Student: The target is a DUF7455 domain-containing protein from Actinomycetes, possibly just one domain of it: MTPTLMPPPETAARPTTGERCDRCSAAAKVRILLADGAGDLVFCGHHANKYAEQLVKIAVDYVVDPEVTWRGSDMMSKN

The starting binder is a nanobody of 122 residues: DVQLVESGGGLVQAGGSLRLSCAASGFTFDAQLEYWGRQAPGKGREWVSGIISAIRYIAYASSVKGRFTISRDNAKNTLYLQMNNLKPEDTALYYCARIVYDVETKKAYAYWGQGTQVTVSS

Backbone model:
């Protein structure tokens, strides 16, 4: 039996104004929700797009600020 | 089968250090994400630090940045968390996890251990 981890938030939200990209200090624009309740990561638009191919392999869901177009949305929608 | 086993926890005084280990068996080296989480008594689980080797990405929760260092040893298939300048609020059950992507199902699966207790006295 797999030990229980904290589930992902029931309401996934866009990154808040205080959240910073996990790769740099820019404002986060994309939230990546990880598999099986492992939590989430946040990135600016630049790094979210730079790493899109890798992020879609670990994401179960995502939330993108409307001002940003994220390449990973196309990759995941083709499931 | 796939198993993750944490070790290295214990009782330490504030300002002290511990190194946690997470040994993996039954895995190939295809993990997409390896990370440490923790759960303090009476609180929810908190993400602590993660590594995505394919993009040379390492991240830390703001509460541990500058004090904790995540690393891995490929030869031993082991993930580490070096914890320095420990504080009482770091007291928690620390667990490791790996996210593995299955290209045939196109799904990511998480595997995690039972955890190792870290207790920091003031």
């Amino acid at each position: 039996m797999t030990p229980t981890l904290m589930p992902p938030p029931e309401t996934a939200a866009r990154p808040t104004t205080g959240e910073r990209c996990d790769r740099c200090s820019a404002a986060a624009k994309v939230r990546i929700l990880l598999a099986d309740g492992a939590g989430d990561l946040v990135f600016c638009g630049h790094h979210a797009n730079k790493y899109a191919e890798q992020l879609v392999k670990i994401a179960v869901d995502y939330v993108v600020d409307p001002e940003v177009t994220w390449r990973g949305s196309d990759m995941m929608s083709k499931n | 089968d796939v198993q993750l086993v944490e070790s290295g926890g214990g009782l330490v005084q504030a300002g002290g250090s511990l190194r946690l280990s997470c040994a993996a068996s039954g895995f190939t080296f295809d993990a997409q994400l390896e990370y440490w989480g923790r759960q303090a008594p009476g609180k929810g689980r908190e993400w602590v630090s993660g590594i995505i080797s394919a993009i040379r990405y390492i991240a830390y929760a703001s509460s541990v940045k500058g004090r904790f260092t995540i690393s891995r040893d490929n030869a031993k298939n082991t993930l580490y968390l070096q914890m320095n300048n420990l504080k009482p609020e770091d007291t928690a059950l620390y667990y490791c996890a790996r996210i593995v992507y299955d290209v045939e199902t196109k799904k990511a699966y998480a595997y995690w251990g039972q955890g190792t207790q870290v207790t920091v006295s003031s």

How does it sit on the target?

Tutor: It has no dependable placement. All the structures and outcomes we discuss are computed, not measured. Residues are numbered sequentially along each chain, not by an antibody scheme. Each trial is compared with the best design so far, which we call the reference.

Student: The first trial is Y101Q in CDR3, where Tyr101 has no assignable partners. Should I expect it to leave binding intact, or alter it?

Tutor: Leave it intact, by prediction. The binder is still unsettled with a smaller, polar side chain here, so contacts offer no explanation. The start remains the reference.

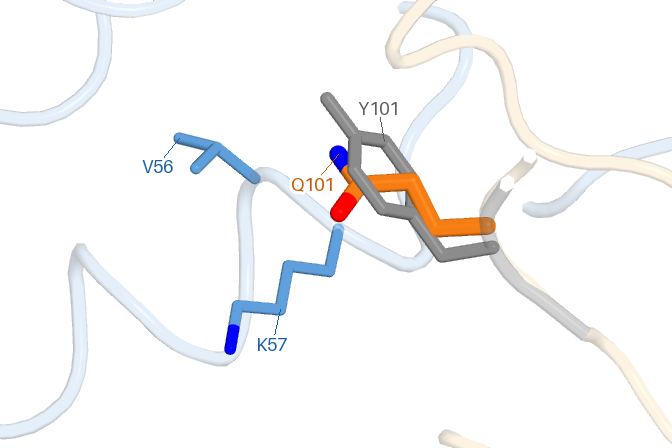
Y101Q near target Val56 and Lys57, with the old side chain gray, the new one orange and target residues blue. Only one of the repeated predictions is pictured each time, with dashes for its possible hydrogen bonds; the text goes by what most predictions agree on, which may be fewer bonds.

Student: How would binding shift if the binder took on Y57W in CDR2 and A110I in CDR3? Neither old residue has reliable contacts.

Tutor: It would probably not shift. In the model, Trp57 lies against target Asp22 and Leu41, and Ile110 against target Ala35. These larger hydrophobic side chains find partners without a predicted gain, so neither is kept.

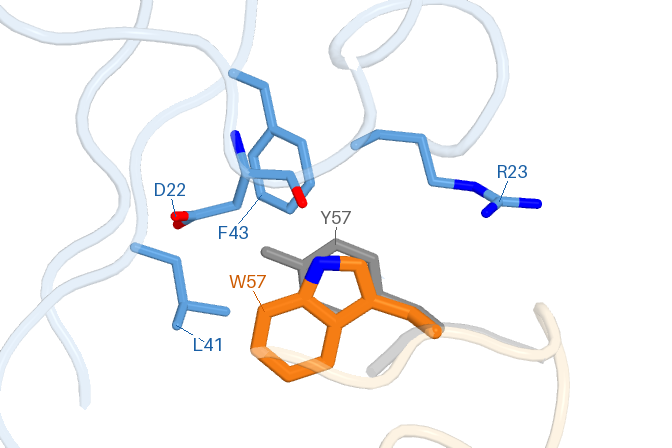
Y57W with target Asp22, Arg23, Leu41 and Phe43.

Student: Gln32 in CDR1 also lacks a defined place on the target. Does Q32S improve complementarity?

Tutor: No, predicted binding is unchanged. Shortening this polar side chain leaves the placement uncertain, and Gln32 stays.

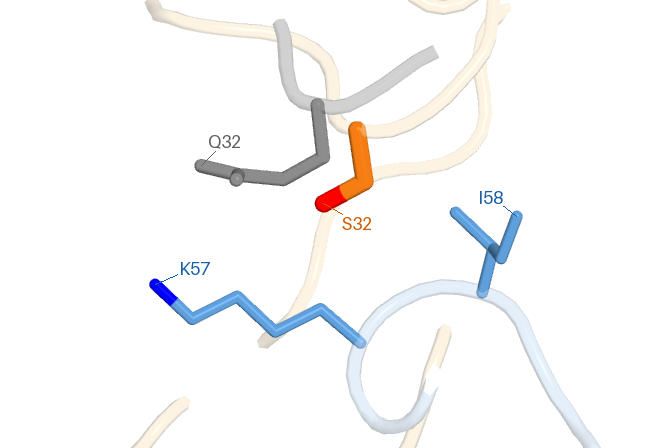
Q32S beside target Lys57 and Ile58.

Student: Predict the consequence of R56Y for target engagement. Arg56, in CDR2, has no established partner.

Tutor: Probably no change in computed engagement. Tyr56 hydrogen-bonds to target Arg23 through its own backbone, which needs no aromatic ring. The change is set aside.

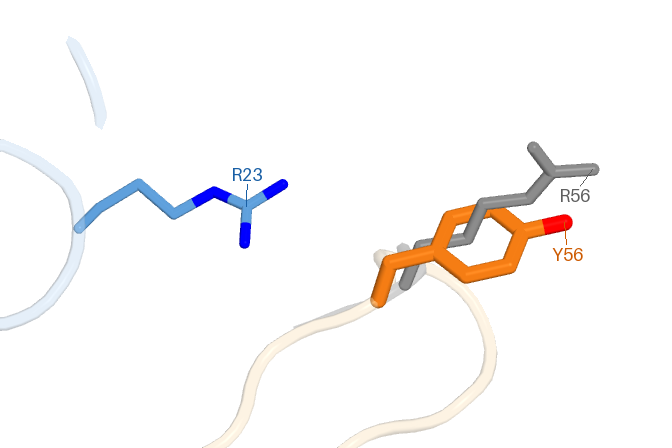
R56Y alongside target Arg23.

Student: I99V trims a CDR3 residue whose contacts are likewise unresolved. Is this variant worse at binding than the reference?

Tutor: No, it is predicted to be equivalent. With one carbon fewer, the binder still has no clear position to interpret. We keep the starting design.

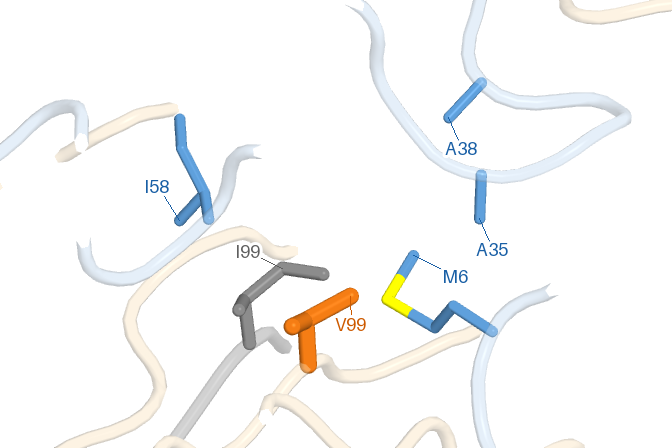
I99V with target Met6, Ala35, Ala38 and Ile58.

Student: Indicate whether A110Q raises, lowers or preserves binding. Ala110 has no trustworthy contacts in the reference.

Tutor: It raises predicted binding, and this variant becomes the reference. The binder now has a defined position, with Gln110 making a backbone-to-backbone hydrogen bond to target Thr4. Alanine has the same backbone groups, so the bond alone doesn't explain the gain. Glutamine may favor a loop shape that permits it.

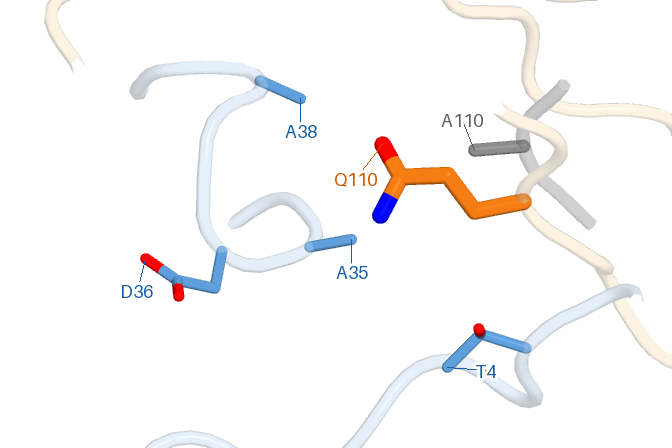
A110Q with target Thr4, Ala35, Asp36 and Ala38.

Student: Ile55 in CDR2 now rests on Tyr51 and Gln54, in a helical part of the target. Should I expect I55W to leave binding intact, or alter it?

Tutor: Alter it, for the worse, the prediction says. The binder loses its defined position. The broad indole ring may be too large for the space isoleucine fills against the helix, and Ile55 stays.

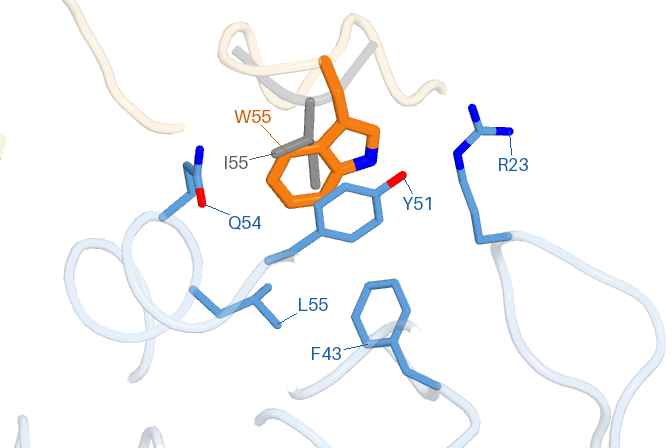
I55W among target Arg23, Phe43, Tyr51, Gln54 and Leu55.

Student: How would binding shift with Q110Y, given Gln110's backbone bond to target Thr4?

Tutor: It would likely weaken, and the modelled placement becomes unreliable. Although the bond uses the backbone, the side chain seems to matter. Perhaps a rigid ring keeps the two chains from lining up. The change is dropped.

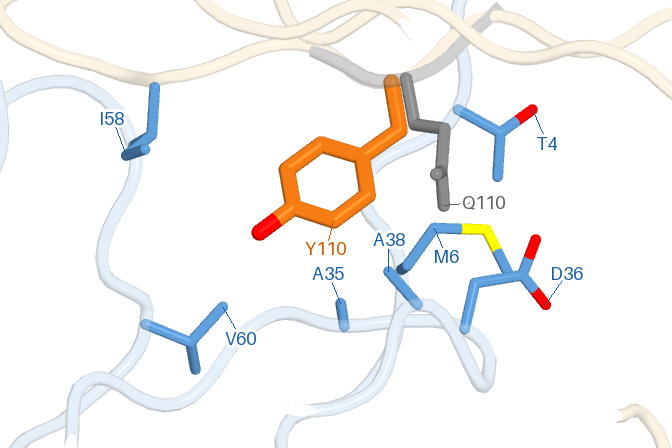
Q110Y with target Thr4, Met6, Ala35, Asp36, Ala38, Ile58 and Val60.

Student: Q110R puts a flexible, charged side chain at that same link to target Thr4. Does it improve complementarity?

Tutor: No, predicted binding worsens, and again no clear arrangement emerges. Glutamine stays, having fared better than alanine, tyrosine and arginine. A neutral polar side chain of moderate size may suit this spot.

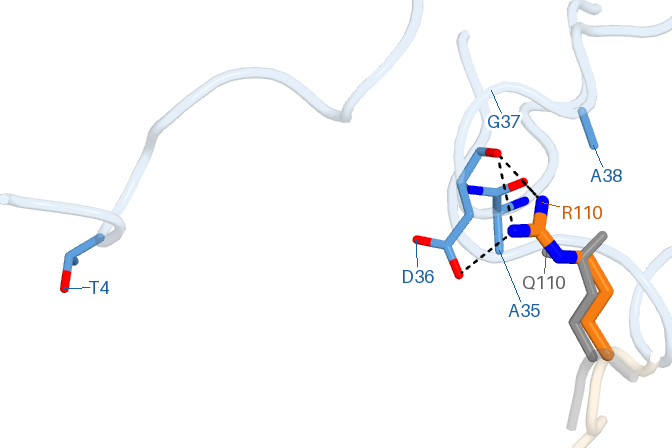
Q110R with target Thr4, Ala35, Asp36, Gly37 and Ala38.

Student: Tyr35 in CDR1 lies against target Gly37 and Ala38, and binder Ile99 against target Met6. Predict the consequence of Y35E together with I99F.

Tutor: Much weaker engagement is expected, with no settled placement. Glutamate replaces a ring covering small loop residues with a charge that is costly to bury, while phenylalanine may crowd its surroundings. Either or both could be responsible, and neither is kept.

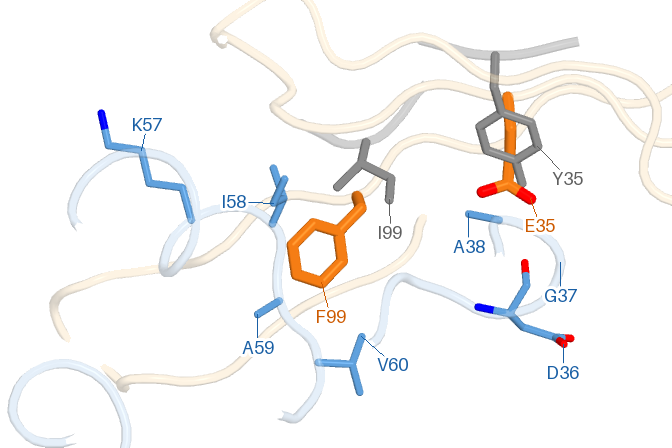
I99F and Y35E with target Asp36, Gly37, Ala38, Lys57, Ile58, Ala59 and Val60.

Student: Tyr109 in CDR3 leans on target Pro3. Is the Y109I variant worse at binding than the reference?

Tutor: No, it is computed to be about equal. Ile109 has no lasting contact, and the binder shifts. Its Tyr111 leaves target Pro3, while its Gln110 gains a hydrogen bond to the backbone of target Asp36. That gain may offset the losses. The reference stands.

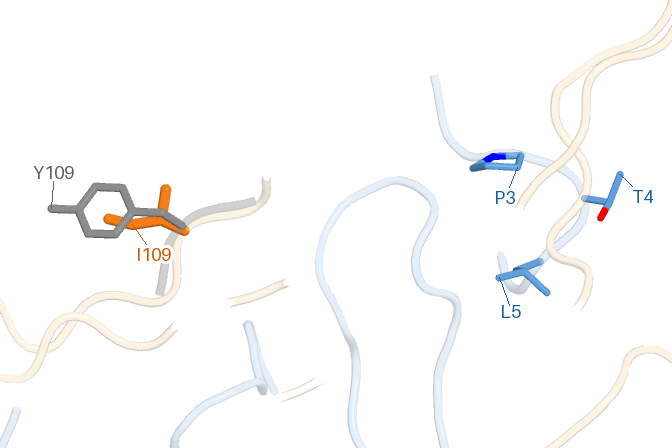
Y109I near target Pro3, Thr4 and Leu5.

Student: Leu33 in CDR1 only grazes target Leu34, Ala38 and Ile58. Binder Tyr57 hydrogen-bonds to target Asp22 and rests against both it and Leu41. Does L33Y with Y57L raise, lower or preserve binding?

Tutor: It raises predicted binding greatly, and both changes enter the reference. Tyr33 sits firmly against the residues leucine only grazed, and hydrogen-bonds to the backbone of target Ala38. Leu57 gives up the hydrogen bond but nestles against target Asp22, Arg23, Leu41 and Phe43. Elsewhere, binder Ile99 gains contact with target Ile58, and binder Tyr111 loses target Pro3.

Tyrosine's reach probably fills a gap, and leucine may suit the partly hydrophobic patch, but this trial cannot divide the credit.

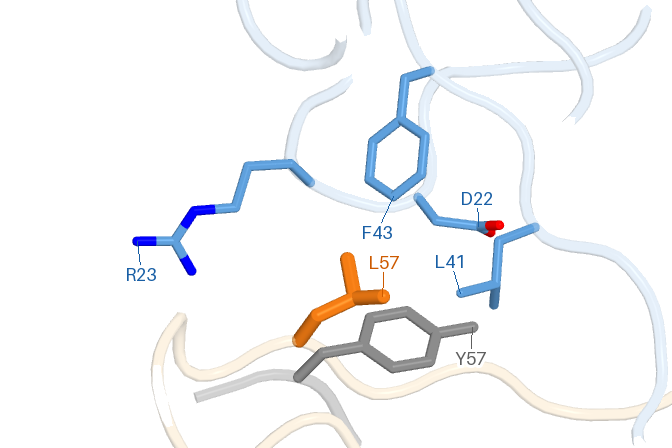
Y57L with target Asp22, Arg23, Leu41 and Phe43.

Student: Ala108 in CDR3 touches target Leu5. Should I expect A108P to leave binding intact, or alter it?

Tutor: Leave it intact, as modelled. Pro108 instead brushes target Lys57, Ile58 and Ala59. The loop appears to tolerate proline's restricted backbone, trading one modest contact for other light ones. Ala108 stays.

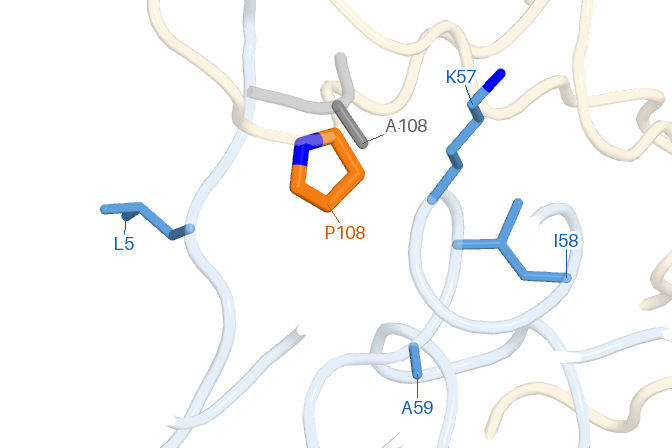
A108P with target Leu5, Lys57, Ile58 and Ala59.

Student: How would binding shift with the reversal Y33L? Tyr33 presses on target Leu34, Ala38 and Ile58 and bonds to the Ala38 backbone.

Tutor: It is expected to weaken. Leu33 only skims those residues and has no hydroxyl for the bond. Since binder Leu57 is still present, this isolates a contribution from Tyr33, which we keep.

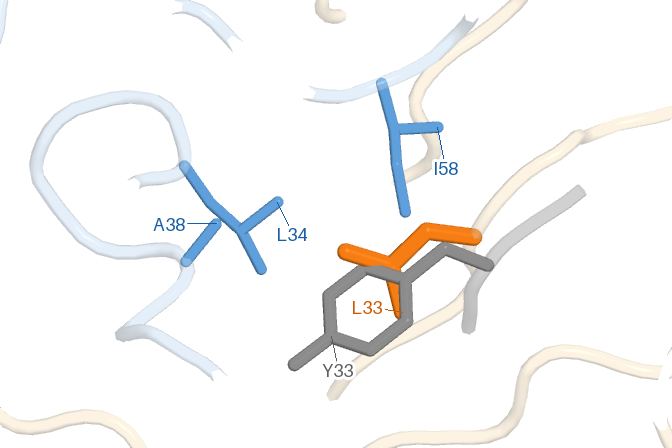
Y33L beside target Leu34, Ala38 and Ile58.

Student: Tyr111 in CDR3 now lies on target Thr2. Does Y111I improve complementarity?

Tutor: No, computed binding is essentially unchanged, although Ile111 finds no consistent partner. This contact with the target's N-terminal end probably contributes little. The reference keeps Tyr111.

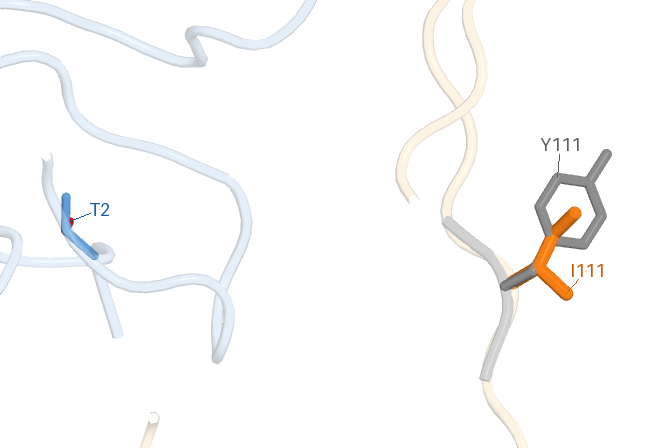
Y111I near target Thr2.

Student: Predict the consequence of Y33M. It replaces the ring that meets target Leu34, Ala38 and Ile58 and bonds to the Ala38 backbone.

Tutor: Probably weaker engagement, by the prediction. Met33 still reaches target Leu34 and Ile58 but loses both the packing and the bond at Ala38. Binder Gln110 gains a hydrogen bond to the backbone of target Asp36, apparently too little to compensate. Leucine and methionine together suggest that hydrophobicity alone falls short here, so Tyr33 stays.

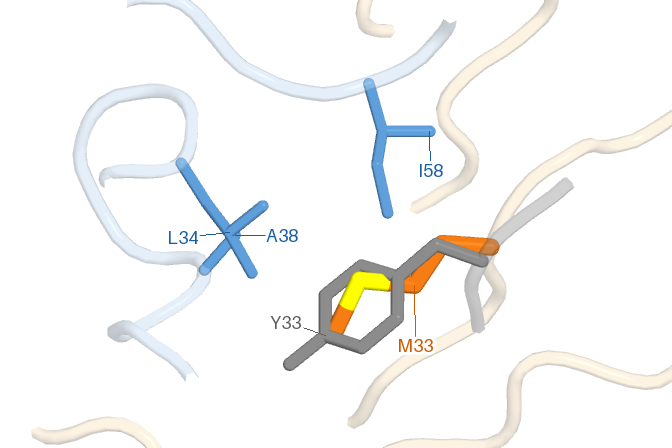
Y33M beside target Leu34, Ala38 and Ile58.

Student: Binder Gln32 now rests against target Lys57 and Ile58. Is the Q32D variant worse at binding than the reference?

Tutor: No, it is predicted to be better, and it becomes the reference. Asp32 makes only glancing contact with target Gln54, Lys57 and Ile58, so packing doesn't explain the gain. Its negative charge may be attracted to Lys57, though no salt bridge appears. Serine's earlier lack of effect is hard to compare, because that binder had no defined position.

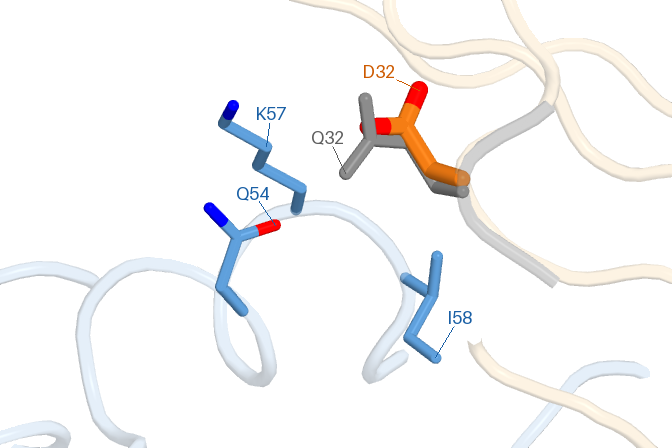
Q32D with target Gln54, Lys57 and Ile58.

Student: Ile52 in CDR2 contacts target Ile58. Indicate whether I52M raises, lowers or preserves binding.

Tutor: It preserves predicted binding. The longer Met52 reaches target Leu41, Gln54 and Leu55 as well as Ile58. Binder Tyr33, Ile55 and Ala59 pick up target Leu41, Phe43 and Asp22, respectively. However, target Arg23 loses its bond to the backbone of binder Arg56 and its packing with binder Leu57. The gains and losses plausibly cancel, and Ile52 stays.

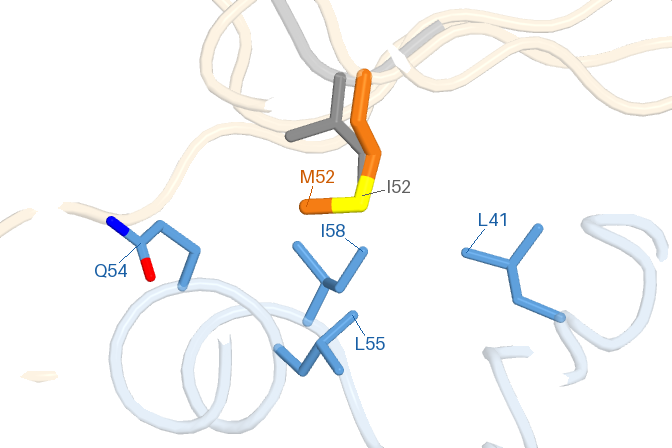
I52M among target Leu41, Gln54, Leu55 and Ile58.

Student: Tyr33 still holds target Leu34, Ala38 and Ile58, with its bond to the Ala38 backbone, while binder Ala108 lightly brushes target Thr4, Leu5 and Lys57. Should I expect Y33G with A108E to leave binding intact, or alter it?

Tutor: Alter it, much for the worse in the prediction, and the binder can no longer be placed reliably. Glycine removes the whole side chain, so a loss fits the other replacements of Tyr33. Glutamate's added bulk and charge may also hurt, and the effects cannot be separated. Neither change is kept.

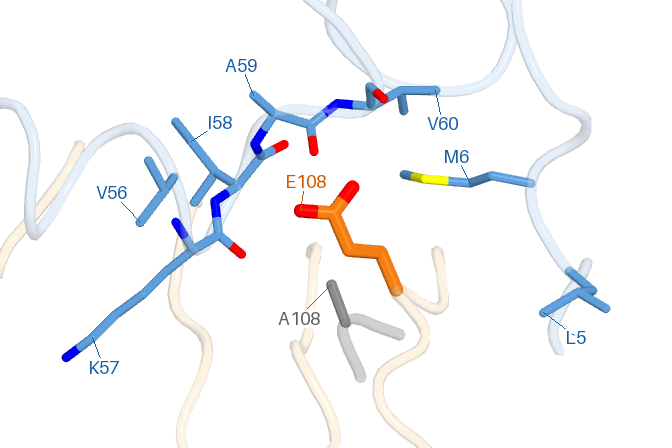
A108E with target Leu5, Met6, Val56, Lys57, Ile58, Ala59 and Val60.

Student: Which design comes out best overall?

Tutor: The one carrying A110Q, L33Y, Y57L and Q32D: DVQLVESGGGLVQAGGSLRLSCAASGFTFDADYEYWGRQAPGKGREWVSGIISAIRLIAYASSVKGRFTISRDNAKNTLYLQMNNLKPEDTALYYCARIVYDVETKKAYQYWGQGTQVTVSS

Its predicted binding is far better than the start's, though the modelled interface is only moderately certain.

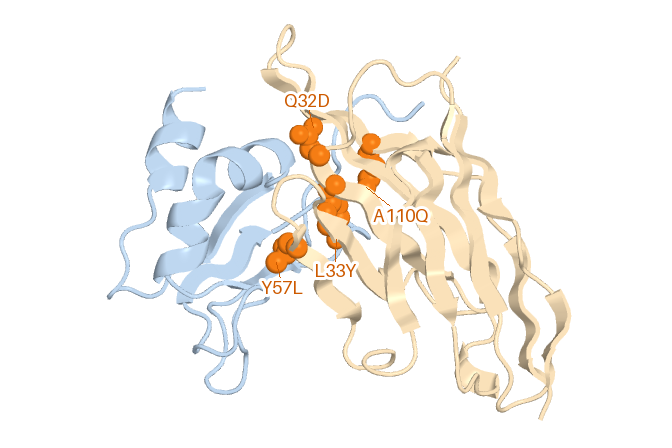
The whole final complex, with the target pale blue, the binder pale orange and side chains that differ from the start as orange spheres.

Student: What does this target want from a binder?

Tutor: The predictions favor covering the surface formed by the target's Leu34-to-Gly39 loop, its strand residues Leu41 and Phe43, and its helical Ile58. The best-supported choice is tyrosine at binder position 33, whose ring spans loop and helix while its hydroxyl can bond to the target backbone. Binder Tyr35 and framework Trp47 also cover that loop, Trp47 bonding to the backbone of target Ala38, and framework Arg45 forms a salt bridge with target Asp36.

Around them, the favored design uses medium-sized hydrophobic side chains: Ile52 and Ile99 on target Ile58, Ile55 on target Tyr51 and Gln54, and Leu57 by target Leu41 and Phe43. The backbones of binder Ile55 and Arg56 hold target Arg23. The predictions also favor aspartate at binder position 32, near target Lys57, and glutamine at 110, although neither is among the final design's firm contacts. Binder Tyr101 lies on target Lys57, while Tyr109 and Tyr111 meet the target's N-terminal end, and each of those two can become isoleucine at little predicted cost.

They argue against replacing Tyr33 with leucine or methionine, placing tryptophan at 55, or putting tyrosine or arginine at 110. Above all, they disfavor the paired changes that strip the ring from binder position 33 or 35: Y33G with A108E, and Y35E with I99F.